User: How does a nanobody grip a helical surface where small nonpolar side chains lie among long charged ones? The target is a gpW family head-tail joining protein from Rhodopseudomonas.

Target sequence: MANLIVINGVSVDLDEPCAVVAALKRAEMEITLGGGVIAARFEDHEVSWTAANLSRLQDMIADYERKCAAAQGLRTRYAKRLRFVR

Starting nanobody: QVQLVESGGGLVQAGGSLRLSCAASRSISGLTLMGWYRQAPGKQRELVADIYNNGNTYYADSVKGRFTIARDNAKNTAYLQMNSLKPEDTAVYYCNALDQRSRYEFLWGQGTQVTVSS

In silico complex, binder last:
């Protein structure tokens, strides 16, 4: 089965971390612009974000940004440069 | 930095149609999300429609069935087809995009005015 998350009515595959980042950052913008509640539906549970717990959404964004970078090879290339320079 | 340029706005009678275009200034395959927001005078900017690079779309309830978003990755352009327009759709429409190469910061266009007369 696909490992899907539905964020504010948009279905994204959790195995596509760059798409997950995009959906999460859109949710962050919606809360920032207009407040209210944004829900994400996982296969087995639901998470809600508001201005009051926006930091939890931001933590999740940071996690998926790392996963997206790993999938794109970006962190590996940067880490090689740092080792070479030392 | 990628720049976004909207076009296609204007004045239209209720029930009419308009097609908005949002062109990116450079050929970038990394625009993970493109979309349209709108802002009427005195109101908050609101999300109208989004399209991801995988083809998934979102529509606000107020525009479902009337608006269609599409993107042409070869031309780095997103389109918003607006049918059955209502006076309530009157707003400045802003294109935005999320470029994964710019650390996932949103990019905004300058806006294009859409005015729907009754």
């Amino acid at each position: 089965m696909a490992n899907l998350i539905v964020i504010n009515g948009v279905s994204v595959d959790l195995d596509e971390p760059c798409a997950v980042v995009a959906a999460l950052k859109r949710a962050e913008m919606e809360i920032t612009l207009g407040g209210g509640v944004i829900a994400a539906r996982f296969e087995d549970h639901e998470v809600s974000w508001t201005a009051a717990n926006l930091s939890r959404l931001q933590d999740m964004i940071a996690d998926y940004e790392r996963k997206c970078a790993a999938a794109q090879g970006l962190r590996t290339r940067y880490a090689k440069r740092l080792r070479f320079v030392r | 930095q990628v720049q976004l340029v909207e076009s296609g706005g204007g004045l239209v009678q209720a029930g009419g149609s308009l097609r908005l275009s949002c062109a990116a200034s450079r050929s970038i395959s990394g625009l993970t999300l493109m979309g349209w927001y709108r802002q009427a005078p005195g109101k908050q900017r609101e999300l109208v429609a989004d399209i991801y690079n995988n083809g998934n779309t979102y529509y606000a309830d107020s525009v479902k069935g009337r608006f269609t978003i599409a993107r042409d990755n070869a031309k780095n352009t997103a389109y918003l087809q607006m049918n059955s327009l209502k006076p309530e759709d009157t707003a400045v429409y802003y294109c935005n995009a999320l470029d994964q190469r710019s650390r996932y910061e949103f990019l905004w266009g300058q806006g294009t005015q859409v005015t729907v007369s009754s």

Advisor: It has to cover the nonpolar patches while accommodating the charges. The site includes the target's A22, K25, R26, M29 and E30 on a helix, with V10 and S11 on a strand. Numbering is sequential along each chain, without an antibody scheme. All structures and binding effects here are computed, not measured.

User: What does the swap N56→S do in the binder's CDR2?

Advisor: It is predicted to be harmless, with no gain. Asparagine hydrogen-bonds to the backbone of target S11, while the shorter serine only grazes V10 and S11. That bond seems dispensable here, and the starting design stays.

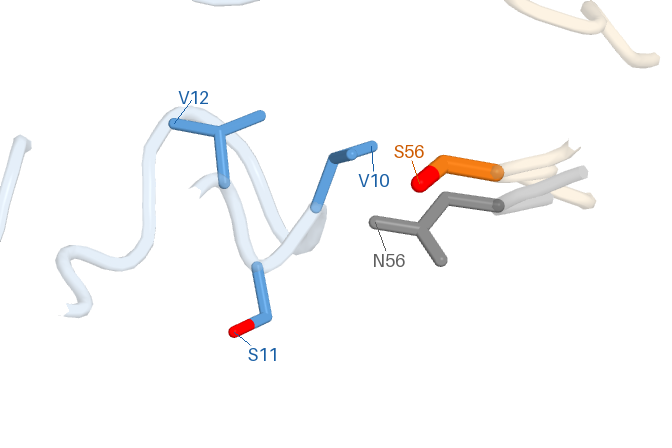
N56→S beside target V10, S11 and V12, with the old side chain gray, the new orange and the target blue. Throughout, dashed lines are the polar contacts of just the one model drawn; some don't hold up in repeat predictions, and the text doesn't count them.

User: And N56→Q/F106→W, in CDR2 and CDR3?

Advisor: This candidate is a better predicted binder and becomes the best design so far. Tryptophan keeps phenylalanine's contacts with target K25 and M29 and also reaches R26. Glutamine gives up the S11 bond, and binder Y37 loses its bond to target E30. The broader ring plausibly compensates, though the swaps are not separated.

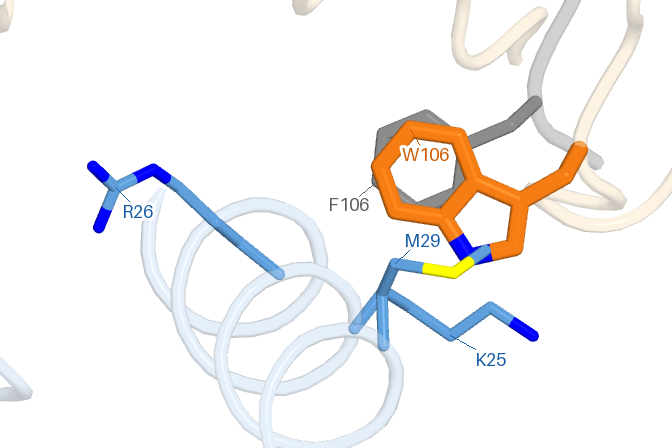
F106→W with target K25, R26 and M29.

User: Building on that, what about Y52→R/L98→F/Q100→N?

Advisor: Predicted affinity is far lower, and no reliable complex emerges. Binder Y52 had rested on target V10 and A22, and L98 on A22 and K25, while Q100 skimmed C18 and Q72. Arginine may suit that nonpolar patch poorly, but any of the swaps could be responsible.

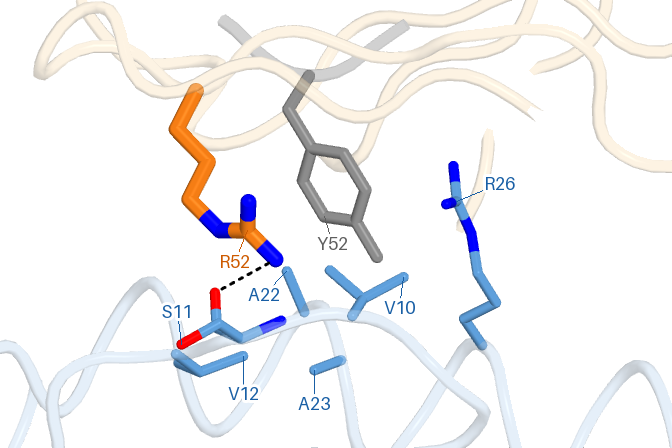
Y52→R near target V10, A22 and R26.

User: How does Y52→K/L98→S fare?

Advisor: It is expected to hurt badly, again leaving the binding position uncertain. Both residues that covered target A22 become charged or polar, which may cost nonpolar packing. Lysine could also be repelled by target R26.

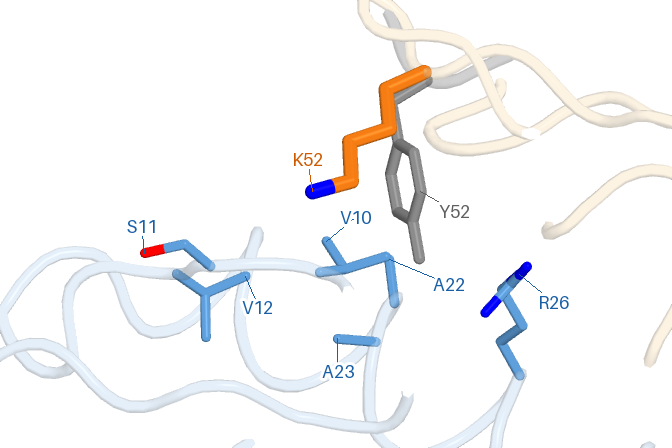
Y52→K overlaid on the earlier pose, near target V10, A22 and R26.

User: What about T32→N/Y52→L/L98→N, touching all three CDRs?

Advisor: The predicted effect is negative. The binder shifts, with L52 meeting target C18 and A22 instead of V10 and A22, and N32 slipping off A22. N98 hydrogen-bonds to target K25, but binder Y104 loses its backbone bond to K25 and its contact with V21. The new bond apparently cannot repay the rearrangement.

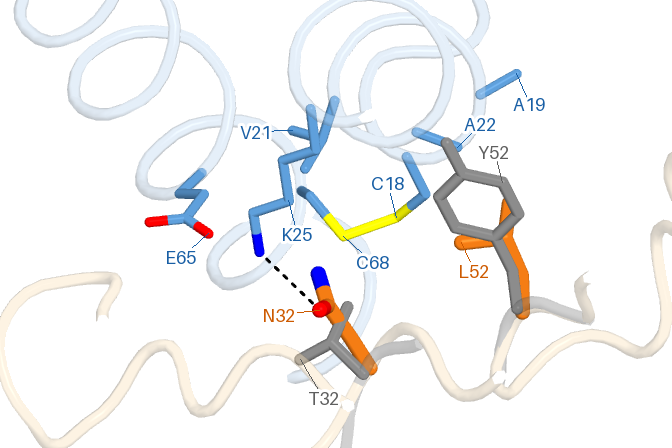
Y52→L and T32→N near target C18, A22 and K25, with the old binder overlaid on the new pose.

User: And Y58→F/L98→T?

Advisor: That makes a poorer predicted binder. F58 keeps target R26 and adds V10, while T98 keeps K25 but leaves A22. As the pose moves, binder T32 also leaves A22, and binder L33 trades R26 for A22. The disturbance may outweigh the added contacts.

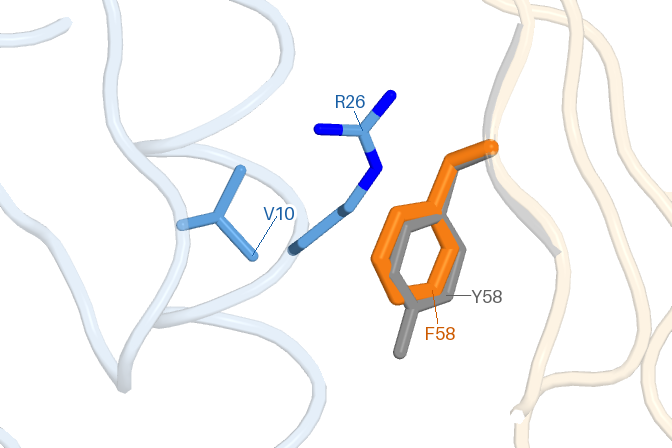
Y58→F with target V10 and R26, the old binder overlaid on the new pose.

User: What happens with D50→R/Y52→V/Y104→A?

Advisor: These swaps are predicted to be very harmful, with no dependable pose. Binder D50 had formed a salt bridge with target R26, and arginine puts like charges together. The other swaps remove rings, including the one covering target V21, K25 and C68. Each is a plausible cause.

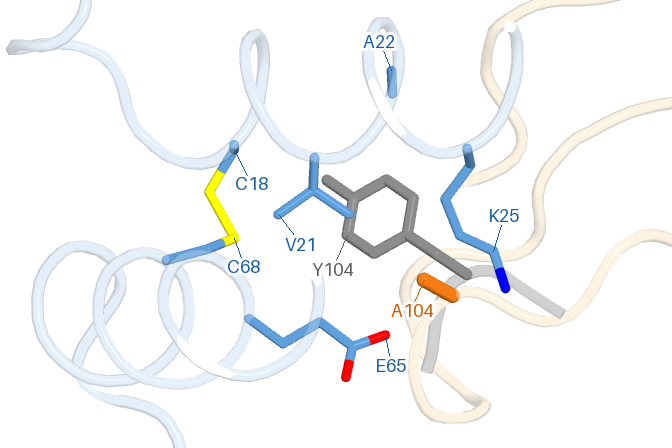
Y104→A overlaid on the earlier pose, near target V21, K25 and C68.

User: How about L33→F/L98→V, in CDR1 and CDR3?

Advisor: Predicted affinity is much lower, and the complex cannot be placed with confidence. Binder L33 lay against target R26, and L98 against A22 and K25. Both replacements are nonpolar, so shape may be the difficulty, with phenylalanine bulkier and valine shorter.

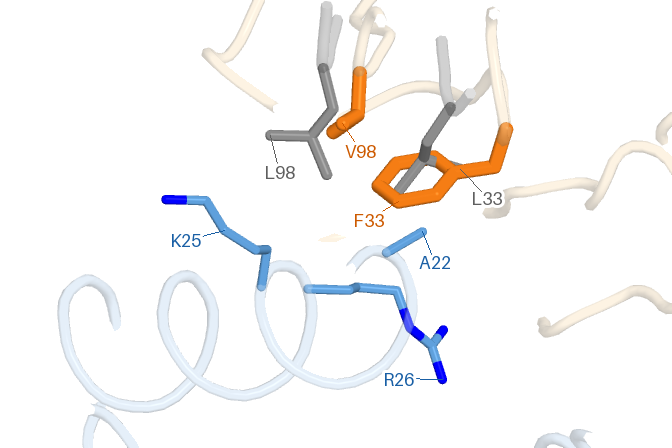
L33→F and L98→V near target A22, K25 and R26.

User: What does Y104→F do alone?

Advisor: It is expected to help, and the best design so far now carries it alongside Q56 and W106. The ring still covers target V21, K25 and C68 and adds C18, although the backbone bond to K25 disappears. Without a hydroxyl to accommodate, it probably settles more easily on this largely nonpolar patch.

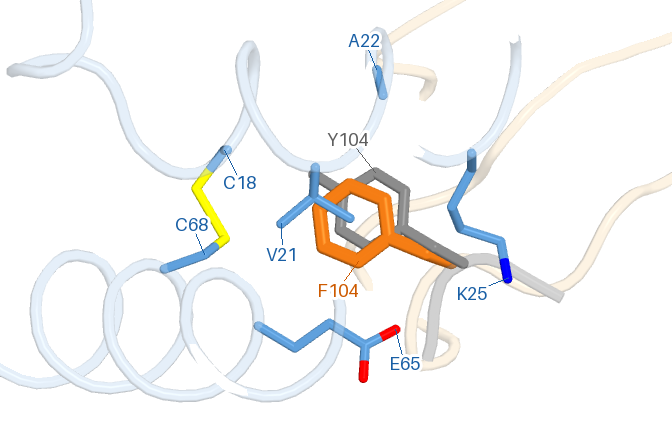
Y104→F among target C18, V21, K25 and C68.

User: And T32→V in CDR1?

Advisor: Predicted affinity is about the same, so it is not adopted. Threonine and valine have similar shapes and both sit on target A22, suggesting the hydroxyl matters little.

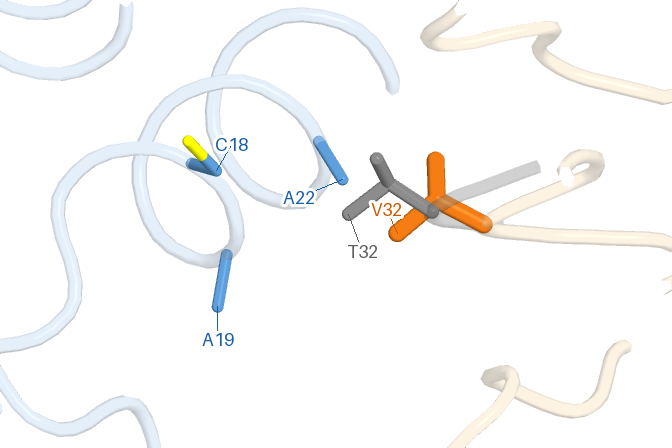
T32→V near target C18, A19 and A22.

User: What about T32→V/L33→I/Y58→W?

Advisor: The predicted effect is positive, and all three are carried forward. V32 stays on target A22, and I33 keeps A22 and R26. W58 retains R26 but leaves V10, while binder Y52 loses A22 and A23. These contacts do not explain the gain. Since valine alone was neutral, the other swaps or the combination probably matter.

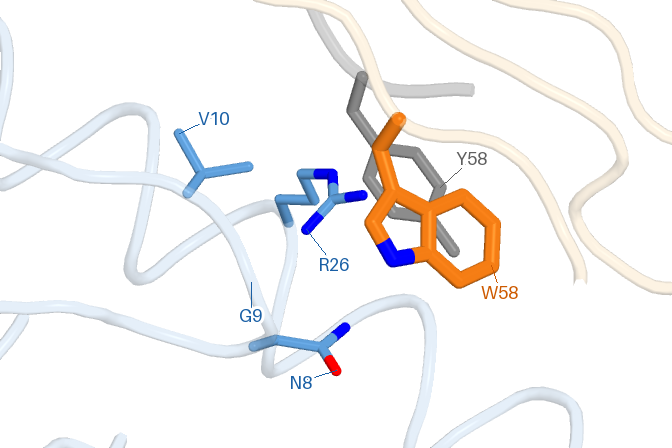
Y58→W near target G9, V10 and R26.

User: How does L98→F/Q100→K do in CDR3?

Advisor: It is a far poorer predicted binder. F98 adds target V21 to its contacts, and K100 rests against C18 and Q72, with a backbone bond to Q72. However, binder F104 loses C18 and K25. The new side chains may be crowding out a useful neighbor.

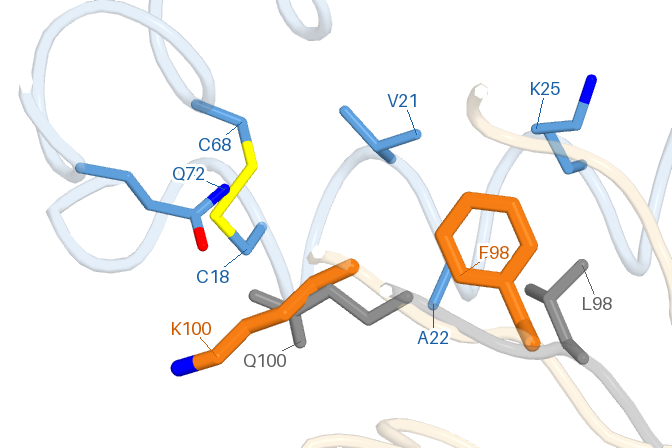
L98→F and Q100→K near target C18, V21, K25 and Q72.

User: And L31→F/L98→D/R103→G?

Advisor: This set is predicted to be helpful and gives the new best design so far. Neither F31 nor G103 touches the target steadily, and the old arginine only brushed target E65. D98 keeps A22 but loses packing on K25. Its charge may suit the nearby lysine, though no salt bridge appears. Binder Y37 gains a hydrogen bond to target R26 and V32 reaches A19, while F104 leaves C18 and C68. No single swap can take the credit.

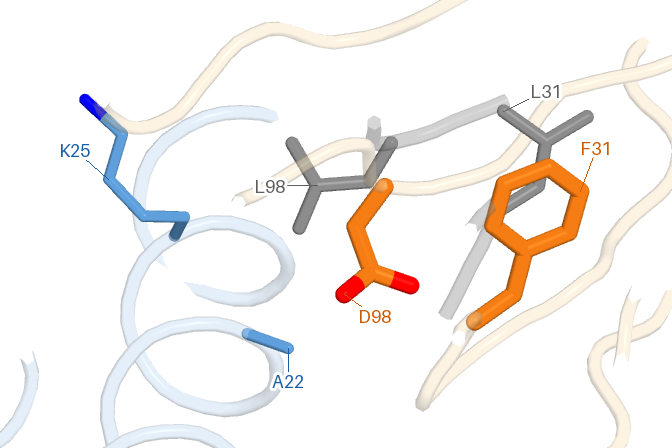
L98→D and L31→F, with target A22 and K25.

User: From there, what about V32→I/Y52→F/F104→R?

Advisor: The predicted effect is strongly negative. I32 trades target A19 for C18, and F52 stays on V10. R104 forms a salt bridge with target E65 but abandons V21, A22 and K25. An exposed ion pair may be a poor substitute for that ring's packing, although the other swaps could contribute.

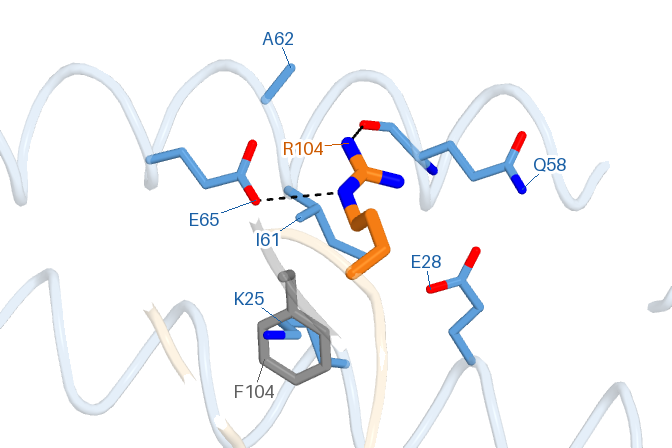
F104→R near target K25 and E65, with the old binder overlaid on the new pose.

User: What does D50→N do in CDR2?

Advisor: It is expected to hurt greatly, and no credible pose remains. Asparagine is nearly aspartate's size but lacks the charge for the salt bridge with target R26. This isolated swap strongly suggests that the charge matters.

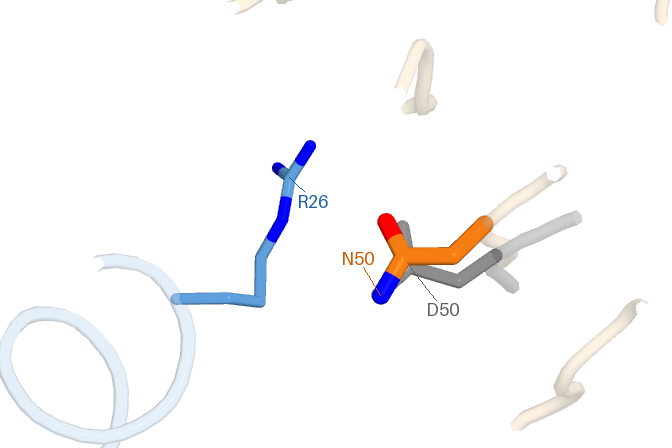
D50→N beside target R26.

User: And Q56→N/F104→Y, restoring the starting residues?

Advisor: Predicted affinity is far lower. In the best design so far, Q56 both bonds to the backbone of target S11 and packs against V10 and S11, whereas asparagine keeps only the bond. Tyrosine regains the backbone bond to target K25 but exchanges A22 for E65, and binder Q100 loses packing on C18. This agrees with the earlier preference for phenylalanine, though both swaps may contribute.

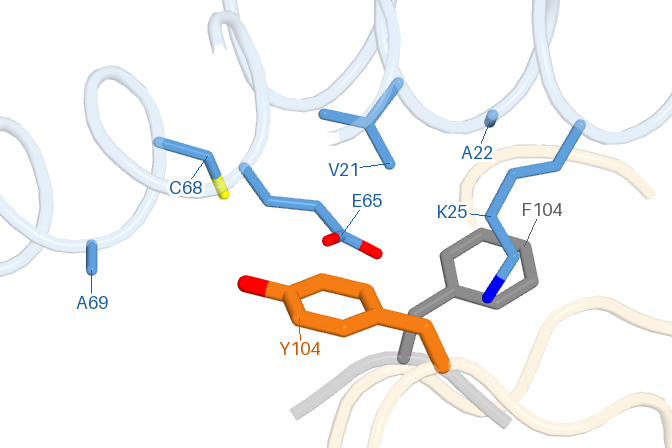
F104→Y near target V21, A22, K25 and E65.

User: What about W106→F by itself?

Advisor: It is predicted to be very harmful. Phenylalanine touches the same target residues, K25, R26 and M29, while binder Q100 loses packing on C18 and F104 gains C68. Those changes hardly explain so large a drop, but tryptophan's broader face probably covers the long side chains more fully.

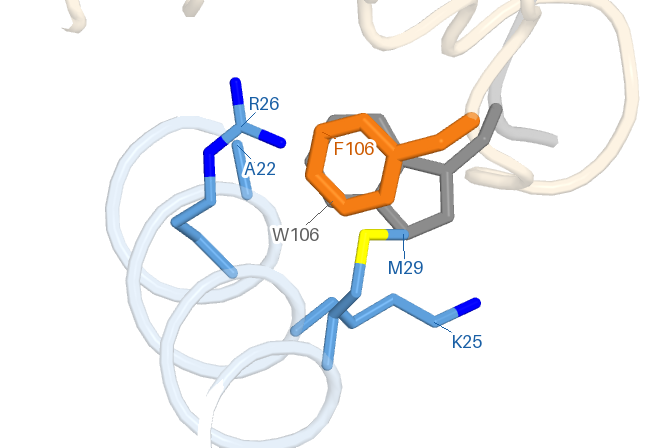
W106→F against target K25, R26 and M29.

User: And Q56→N/Q100→E/W106→F?

Advisor: This candidate is a much poorer predicted binder, with no trustworthy pose. Binder Q100 had hydrogen-bonded to the backbone of target C18, and glutamate's side chain cannot donate such a bond. Since W106→F is already costly alone, the other swaps' shares are unclear.

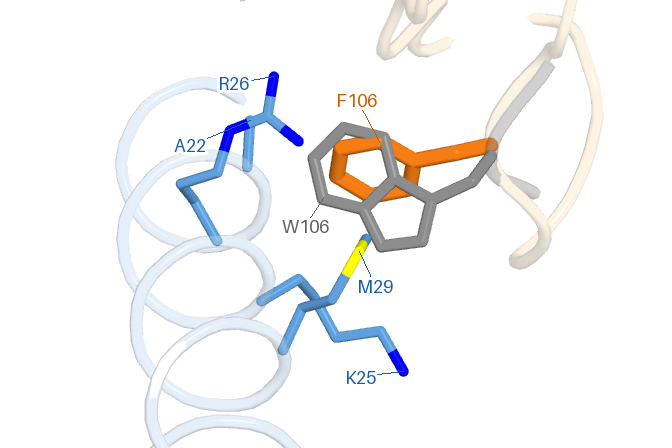
W106→F overlaid on the earlier pose, near target K25, R26 and M29.

User: How does N96→E fare in CDR3?

Advisor: It is expected to hurt severely, leaving no well-defined complex. Binder N96 hydrogen-bonds to target R26. An acid might seem a natural partner, but glutamate is longer and may crowd the site or repel binder D50, which already pairs with that arginine.

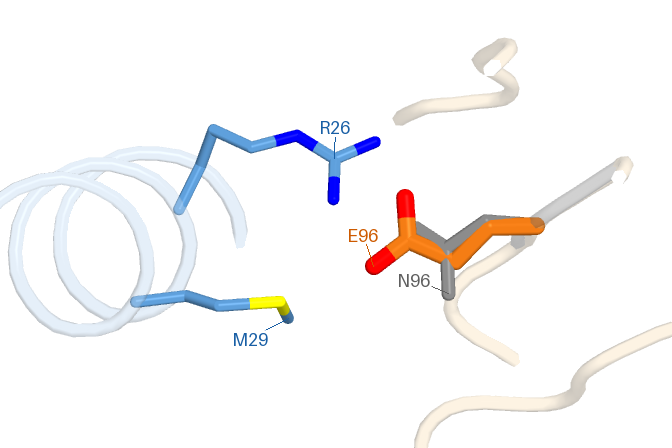
N96→E overlaid on the earlier pose, near target R26 and M29.

User: Which design comes out best overall?

Advisor: The one carrying L31→F/T32→V/L33→I/N56→Q/Y58→W/L98→D/R103→G/Y104→F/F106→W. It is a far better predicted binder than the start, with a confidently modelled interface.

Its sequence: QVQLVESGGGLVQAGGSLRLSCAASRSISGFVIMGWYRQAPGKQRELVADIYNNGQTWYADSVKGRFTIARDNAKNTAYLQMNSLKPEDTAVYYCNADDQRSGFEWLWGQGTQVTVSS

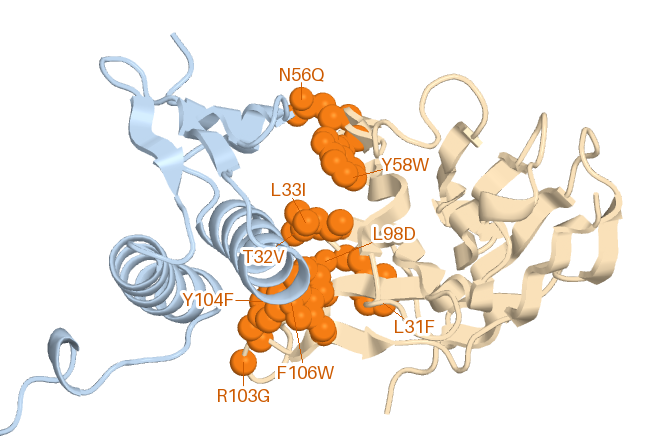
The final complex, with the target pale blue, the binder pale orange and changed side chains as orange spheres.

User: So what does this target want from a binder?

Advisor: The predictions favor an interface centered on target R26, with a negative charge at binder D50 and neutral hydrogen-bonding partners at N96 and Y37. They favor a broad aromatic, W106, across target K25, R26 and M29, and a ring without a hydroxyl, F104, over V21, A22 and K25. Single swaps support the choices at 50, 96, 104 and 106.

Around that core, binder V32 and I33 cover target A22, Y52 and Q56 meet the strand at V10, and Q100 bonds to C18 and Q72. Framework residues Y37, L47 and W108 cover the stretch around target M29 and E30. Support for these is less direct, as it is for W58 and D98, which arrived with other swaps.

The predictions argue against neutralizing D50, putting glutamate at 96 or shrinking W106. Every candidate that replaced Y52 also fared worse, though always in combination. Above all, they caution against gaining a hydrogen bond or salt bridge at the expense of packing on the target's helix.